# Shaping a nanobody against a single-stranded DNA-binding protein

The target is a Bacteroidales single-stranded DNA-binding protein, possibly just one domain of it: MKKFENTFAVSGFVGRDAEIRQFANTSVARFSMAVGRTEKSGDESTRISAFMNIEAWRKNEKAESFDILTKGSLITVEGHFKPEEWTDADGVKHNRVILVATRFYPTADKEQKAEKQEKES

The starting binder is a nanobody: DVQLVESGGGLVHPGGSLRLSCAASGRTSSLKAMGWFRQAPGKDREFVAAINLRDGRIYYADSVQGRFTISRDNDKNSVYLQMNSLKPEDTAVYYCAADTWDLKLKEEEYYEYWGRGTQVTVSS

Here is the predicted structure of the unmutated complex.
């Protein structure tokens, strides 16, 4: 059987300090990141971005890693999409995508520089 | 805080029906999930049914699929469990659970609020 890919990687600034909830064995953080790209048109550049909601799971003994999820931090997140679908009372179908982080870390200066210079690989 | 009160339990013959209710009170506007769990004597508590209050997604345990129906009343912050074709194996204390995050609705670990339970007995 062919392997089906479901992964993402994004870098950006955290929009607000993460909300953290602790359960018996695991903790979850929910935070947002400004994710987007710079687009050029002639001599002008326009930043197109939106806040994306992301959730991350850790065992309680690893939850200190959430400490970097603070407003203004520049981070890289790697994870996968969790699709959700529903039908409302009027019979209209909705969907959304939850971004689930598996890894997240401070963005290195090299990655920051490449990102600012318009995504050349 | 949120308080949950179950009602509708009782004694019924095999093949009969019962309808359980769970009323939520307190700071209920933040609730995103409600569900039903049950615990038979000498057994671990197990998932029965759950509903996501924001989008209406519903989950059932395999053992009750097709016999039980979960529903809600948004005006009263209540959920219901219609239990049809009841079997002796359905005998248990039924607990209502609720949570302010819609994480994993089938897993009891991810529910913050719990009712005291209502007894359902299916017996001749």
């Amino acid at each position: 059987m062919k392997k089906f890919e479901n992964t993402f990687a994004v870098s950006g600034f955290v929009g607000r300090d993460a909300e953290i909830r602790q359960f018996a064995n695991t903790s979850v953080a929910r935070f947002s990141m400004a994710v987007g790209r710079t687009e050029k048109s002639g001599d002008e550049s326009t930043r197109i971005s939106a806040f994306m909601n992301i959730e991350a799971w850790r065992k309680n003994e690893k939850a200190e890693s959430f400490d970097i999820l603070t407003k203004g931090s520049l981070i890289t997140v790697e994870g996968h999409f969790k699709p959700e679908e529903w039908t409302d009372a009027d019979g209209v179908k909705h969907n959304r995508v939850i971004l689930v982080a598996t890894r997240f870390y401070p963005t290195a200066d090299k990655e920051q520089k490449a990102e600012k210079q318009e995504k050349e690989s | 805080d949120v308080q949950l009160v179950e009602s509708g339990g009782g004694l019924v013959h095999p093949g009969g029906s019962l309808r359980l209710s769970c009323a939520a009170s307190g700071r209920t506007s933040s609730l995103k999930a409600m569900g039903w769990f049950r615990q038979a004597p000498g057994k671990d508590r197990e998932f029965v049914a759950a509903i996501n209050l924001r989008d209406g997604r519903i989950y059932y345990a395999d053992s009750v699929q097709g016999r039980f129906t979960i529903s809600r009343d948004n005006d009263k912050n209540s959920v219901y469990l219609q239990m049809n074709s009841l079997k002796p194996e359905d005998t248990a204390v039924y607990y209502c659970a609720a949570d302010t995050w819609d994480l994993k609705l089938k897993e009891e670990e991810y529910y913050e609020y719990w009712g005291r339970g209502t007894q359902v007995t299916v017996s001749s």

The site lies mostly on the target's strands. The binder's CDR3 loop faces a hydrophobic patch of F23, V28 and W57, bordered by R21 and R30, while CDR2 lies near E84, W86 and R96. Residues are numbered sequentially along each chain, not by an antibody scheme.

Every structure and binding effect here is computed rather than measured. Each design alters the parent, meaning the best binder so far, and is compared with it.

## CDR2 near the target's W86

Is R57→Q worth making in the binder? Not for binding, as little change is predicted, so the parent stays. Glutamine still rests against the target's W86 but gives up arginine's salt bridge with E84. The binder's D55 gains a bridge to the target's R96, which may compensate, though binder R54 also nears that positive charge.

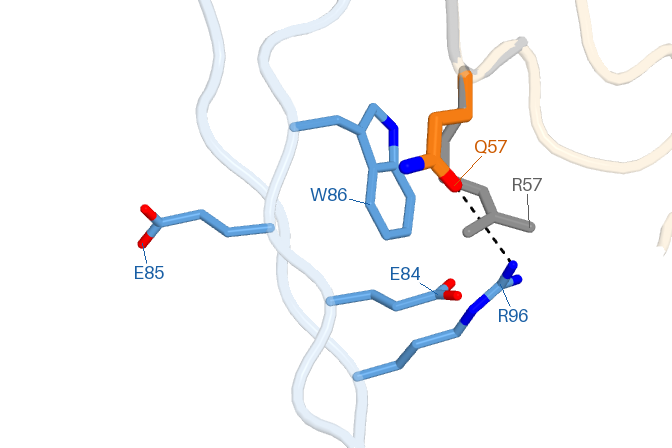
R57→Q, with the old side chain in gray, the new in orange, and target E84, E85, W86 and R96 in blue. Throughout, dashed lines are the polar contacts of just the one model drawn; only those that persist from model to model count as bonds in the text.

Will the target be bound less tightly after I58→L? No, more tightly, the prediction says, and this becomes the parent. Neither side chain at this CDR2 position touches the target consistently. Binder D55 gains a salt bridge with the target's R96, but so it did with R57→Q, and the contacts leave the improvement unexplained.

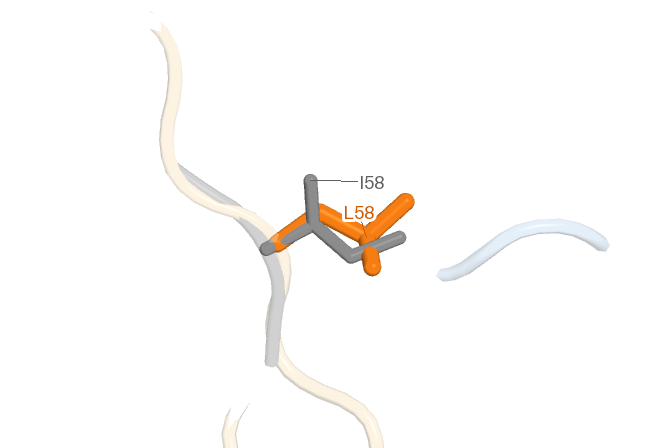
I58→L, with no target residue close enough to draw.

## CDR3 and CDR2 along the strands

Is K104→R/Y110→F a gain-of-affinity pair? Yes, predicted affinity improves, and both substitutions carry forward. In CDR3, K104 lies against the target's W57, whereas arginine forms a salt bridge with E55 and leans on K82 despite their like charges. F110 keeps tyrosine's contacts with the target's F23 and W57.

The pose also shifts: binder L58 now touches the target's T87 and shares a backbone hydrogen bond with it, while binder D55 and R57 lose their salt bridges. Neither substitution can be credited alone.

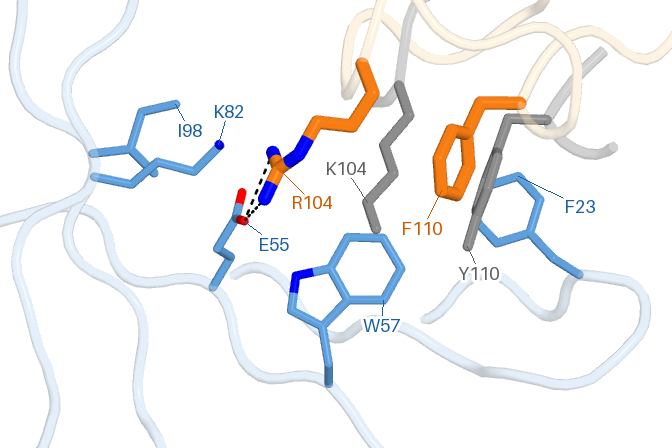
K104→R/Y110→F, with target F23, E55, W57 and K82.

What about R57→S: is it worth it? Probably, yes. A gain in binding is predicted, making this the new parent. In the shifted pose, R57 sits against the target's R96, positive beside positive. Serine keeps the W86 contact and hydrogen-bonds to R96, which also gains binder D55 and Y59 as partners. Relief of repulsion is a plausible cause, and the earlier glutamine may have differed because it cost a salt bridge that is by now gone.

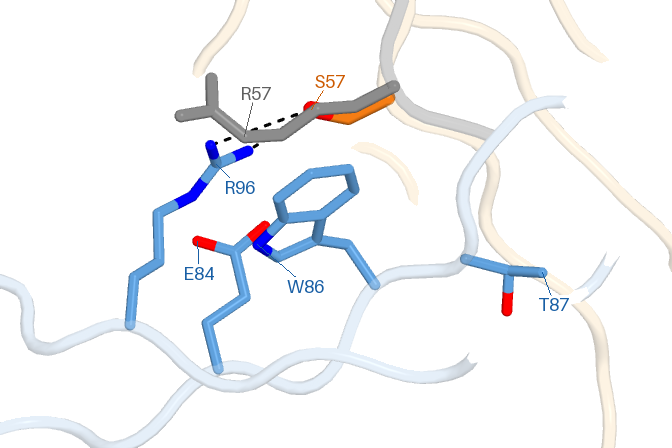
R57→S, with target E84, W86, T87 and R96.

Does E112→G loosen the hold on the target? Yes, modelled binding is far weaker, so the parent stands. This CDR3 glutamate forms a salt bridge with the target's R21, which glycine hardly reaches. Binder T100 also loses its hydrogen bond to R21, suggesting that the acid helps organize this edge of the interface.

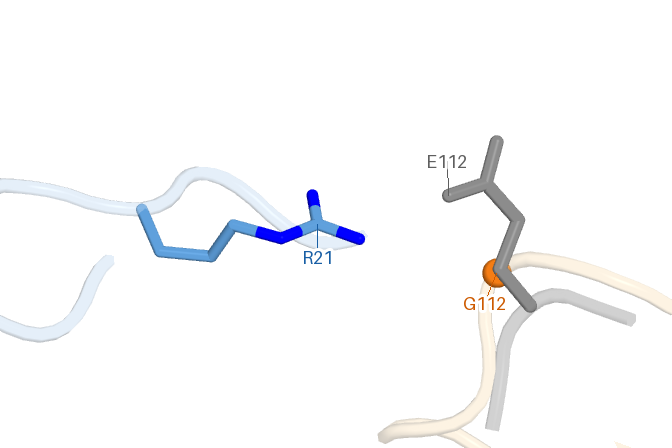
E112→G, with target R21.

## CDR2 beside the target's T87

Is L58→Q a gain-of-affinity substitution? No, it reduces predicted affinity and is dropped. Glutamine keeps both the backbone hydrogen bond and the packing with the target's T87, so the contacts offer no explanation. A polar amide may simply be less comfortable here than leucine.

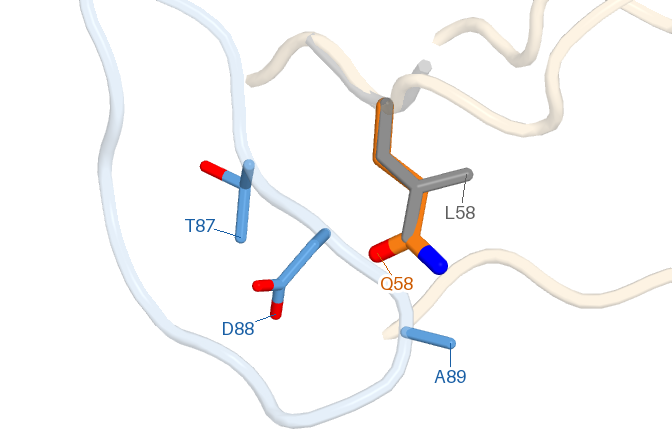
L58→Q, with target T87, D88 and A89.

Would L58→F be worthwhile? Probably not; binding is predicted to fall sharply, and leucine stays. The backbone bond survives, but the ring lies against the target's D88 and A89 instead of T87. The binder's framework residues Y60 and Q65 lose touch with target T87 and K93, as though the bulkier group pushes this edge away.

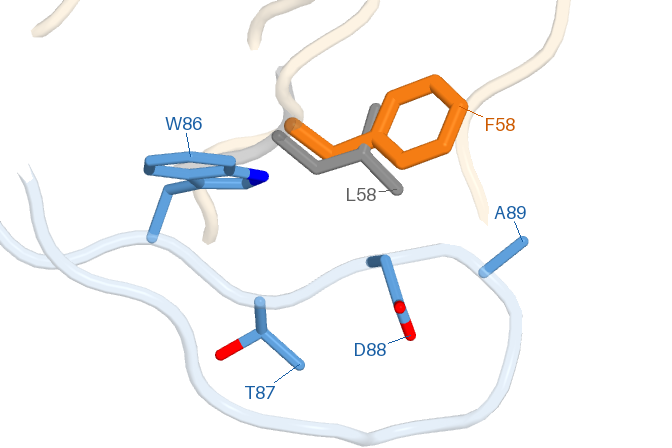
L58→F, with target W86, T87, D88 and A89.

## Around the target's R30 and W57

Will the target be held less tightly after D102→Y/F110→R? Yes, far less tightly by prediction, and the pair is set aside. In the parent, D102 forms a salt bridge and a backbone hydrogen bond with the target's R30, while F110 covers F23 and W57. The design yields no reliable pose. Losing the acid or placing a charge on the aromatic patch could each be responsible.

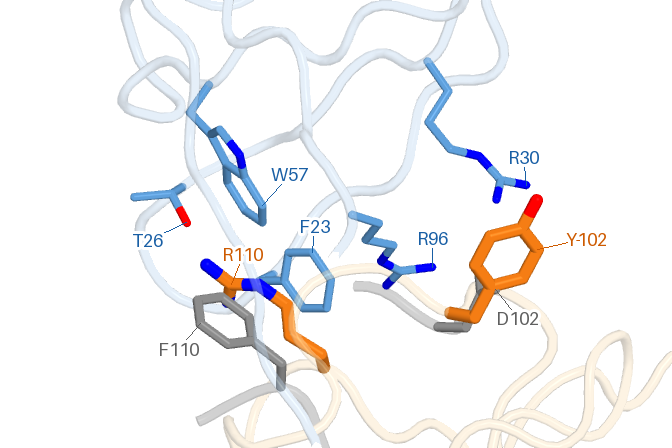
D102→Y/F110→R, with target F23, T26, R30 and W57.

Does S57→D/L103→F gain affinity? No, computed affinity drops steeply, and neither substitution is kept. The parent's S57 contacts the target's W86 and R96, and L103 nestles among F23, V28 and W57. No trustworthy arrangement emerges for the pair. Phenylalanine might crowd the patch, or aspartate might sit poorly near the target's E84, but the effects cannot be separated.

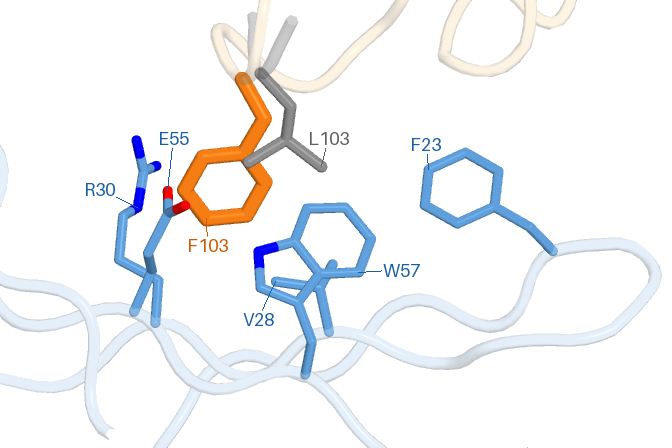
L103→F from this pair, with target F23, V28, R30, E55 and W57.

## Contacts at the target's T87 and R21

Is L58→P worth a try? Probably not; a large loss of binding is predicted, leaving the parent in place. Proline touches the target's W86, but both contacts with T87 vanish. Its ring constrains the backbone and leaves no amide hydrogen to donate, which may disrupt the pairing. Next door, binder S57 loses its bond to R96, and Y59 lifts off E84 and W86.

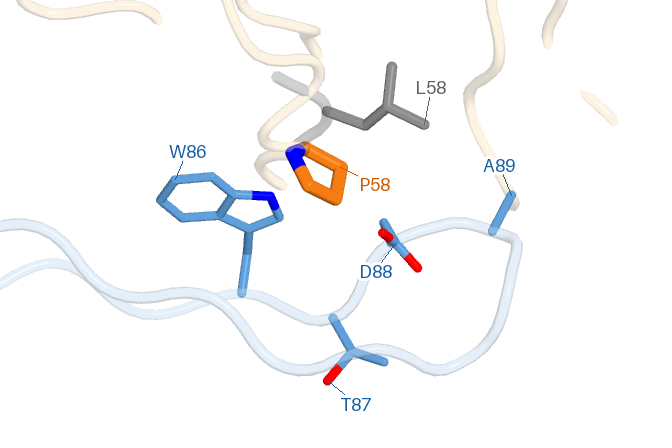
L58→P, with target W86, T87, D88 and A89.

Does the grip weaken after D99→E? Yes, it is expected to weaken greatly, so aspartate remains. D99 in CDR3 forms a salt bridge with the target's R21, whereas glutamate, just one carbon longer, finds no lasting partner. Binder S57 and L58 also lose contacts with target R96 and T87. Reach appears to matter here as well as charge.

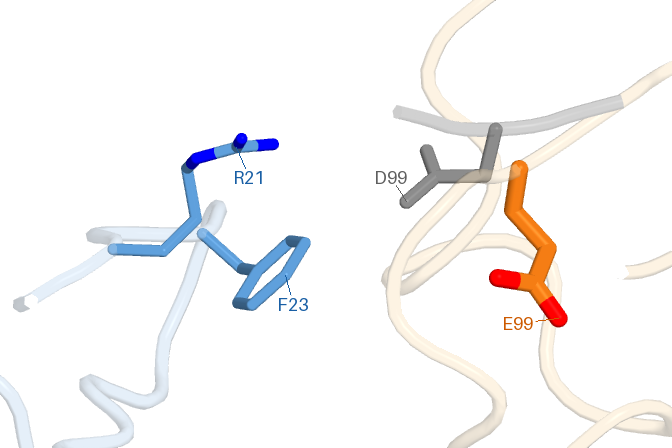
D99→E, with target R21 and F23.

## CDR3 across the hydrophobic patch and its rim

Is F110→L a substitution that raises affinity? No, predicted affinity falls a long way, and the parent is retained. Leucine still touches the target's F23 and W57, but binder D102 loses its backbone hydrogen bond to R30. A broad, flat ring may support the loop against these aromatics better than a branched chain can.

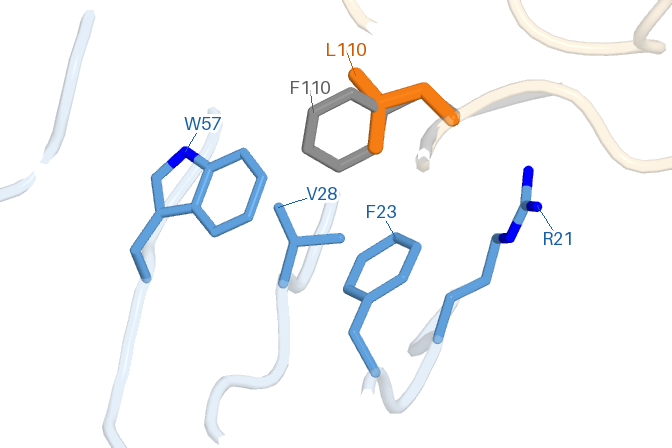
F110→L, with target R21, F23, V28 and W57.

Is there anything to gain from R104→L/F110→Y? Probably not; binding is predicted to be much worse, and the design is discarded. It has no dependable pose. Leucine cannot reproduce R104's salt bridge with the target's E55, and tyrosine adds a hydroxyl to the ring covering F23 and W57. Earlier parents accommodate tyrosine, so suspicion leans toward position 104, without proof.

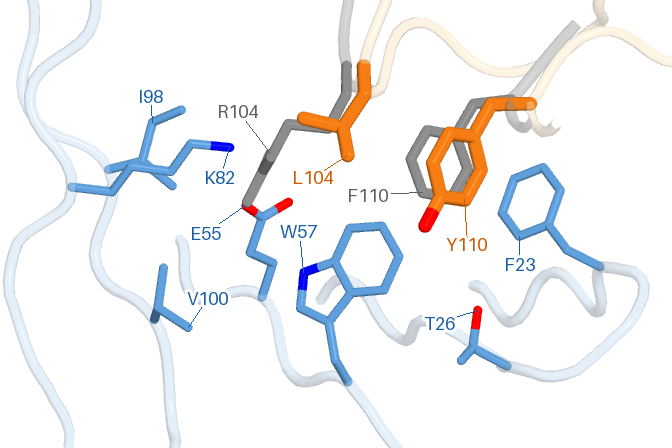
R104→L/F110→Y, with target F23, E55, W57 and K82.

Will the target be bound less tightly after E112→P? Yes, much less tightly in the model, so glutamate stays. Proline only grazes the target's R21, and binder T100, D102 and L103 lose contacts with R21, R30 and F23, respectively. Flexible glycine and rigid proline both fare badly, pointing to the missing salt bridge as the shared cause.

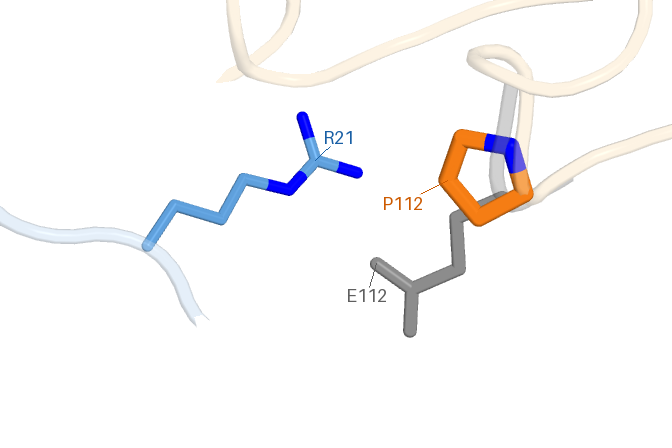
E112→P, with target R21.

Does W101→Q improve affinity? No, it greatly reduces predicted affinity and is not adopted. The tryptophan spreads across the target's E19, I20, R21, V28 and R30, and with glutamine the complex cannot be placed with confidence. The large ring probably provides an anchor that a small polar group cannot.

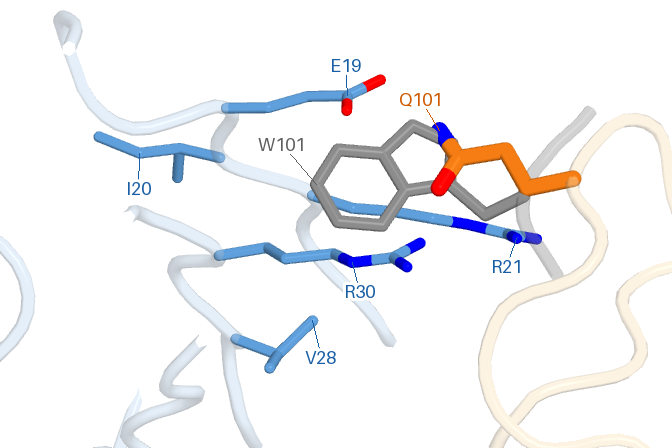
W101→Q, with target E19, I20, R21, V28 and R30.

Would L103→I be worth making? Probably, yes. Stronger binding is predicted, and it becomes the parent. Isoleucine keeps leucine's contacts with the target's F23, V28 and W57 and adds R30, although binder T100 loses its hydrogen bond to R21. Branching closer to the backbone seems to suit this surface.

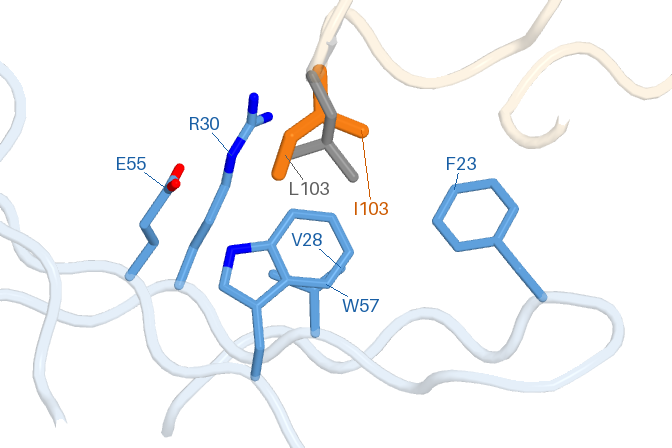
L103→I, with target F23, V28, R30, E55 and W57.

## The whole interface

The best design carries R57→S/I58→L/L103→I/K104→R/Y110→F. It is predicted to bind far better than the starting nanobody, with moderate confidence in the modelled interface.

Its sequence is: DVQLVESGGGLVHPGGSLRLSCAASGRTSSLKAMGWFRQAPGKDREFVAAINLRDGSLYYADSVQGRFTISRDNDKNSVYLQMNSLKPEDTAVYYCAADTWDIRLKEEEFYEYWGRGTQVTVSS

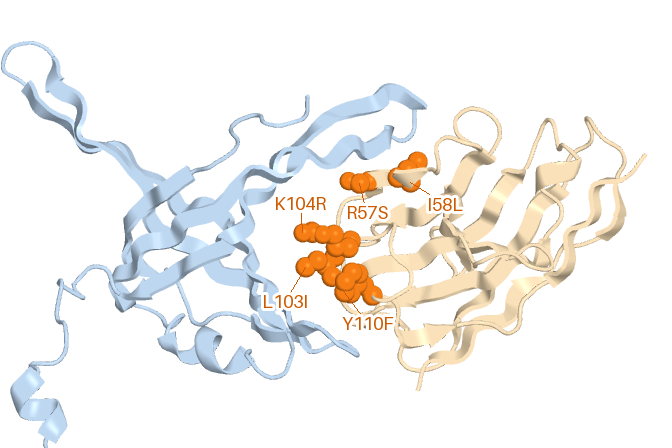
The final complex, with the target pale blue, the binder pale orange and the side chains that differ from the start as orange spheres.

The predictions favor a hydrophobic CDR3 core: tryptophan at binder position 101, isoleucine at 103 and an aromatic ring at 110, together covering the target's F23, V28, W57 and the flanks of R21 and R30. Around it they favor complementary charges, with binder D99 and E112 meeting the target's R21. Binder D102 pairs with R30 and R104 with E55, though these positions are only varied alongside others.

In CDR2, they favor small, neutral serine at 57, joining D55 and Y59 around the target's R96, and leucine at 58, whose backbone pairs with T87. They weigh against glutamine, phenylalanine or proline at 58, a longer acid at 99, removing the acid at 112, and giving up the rings at 101 or 110.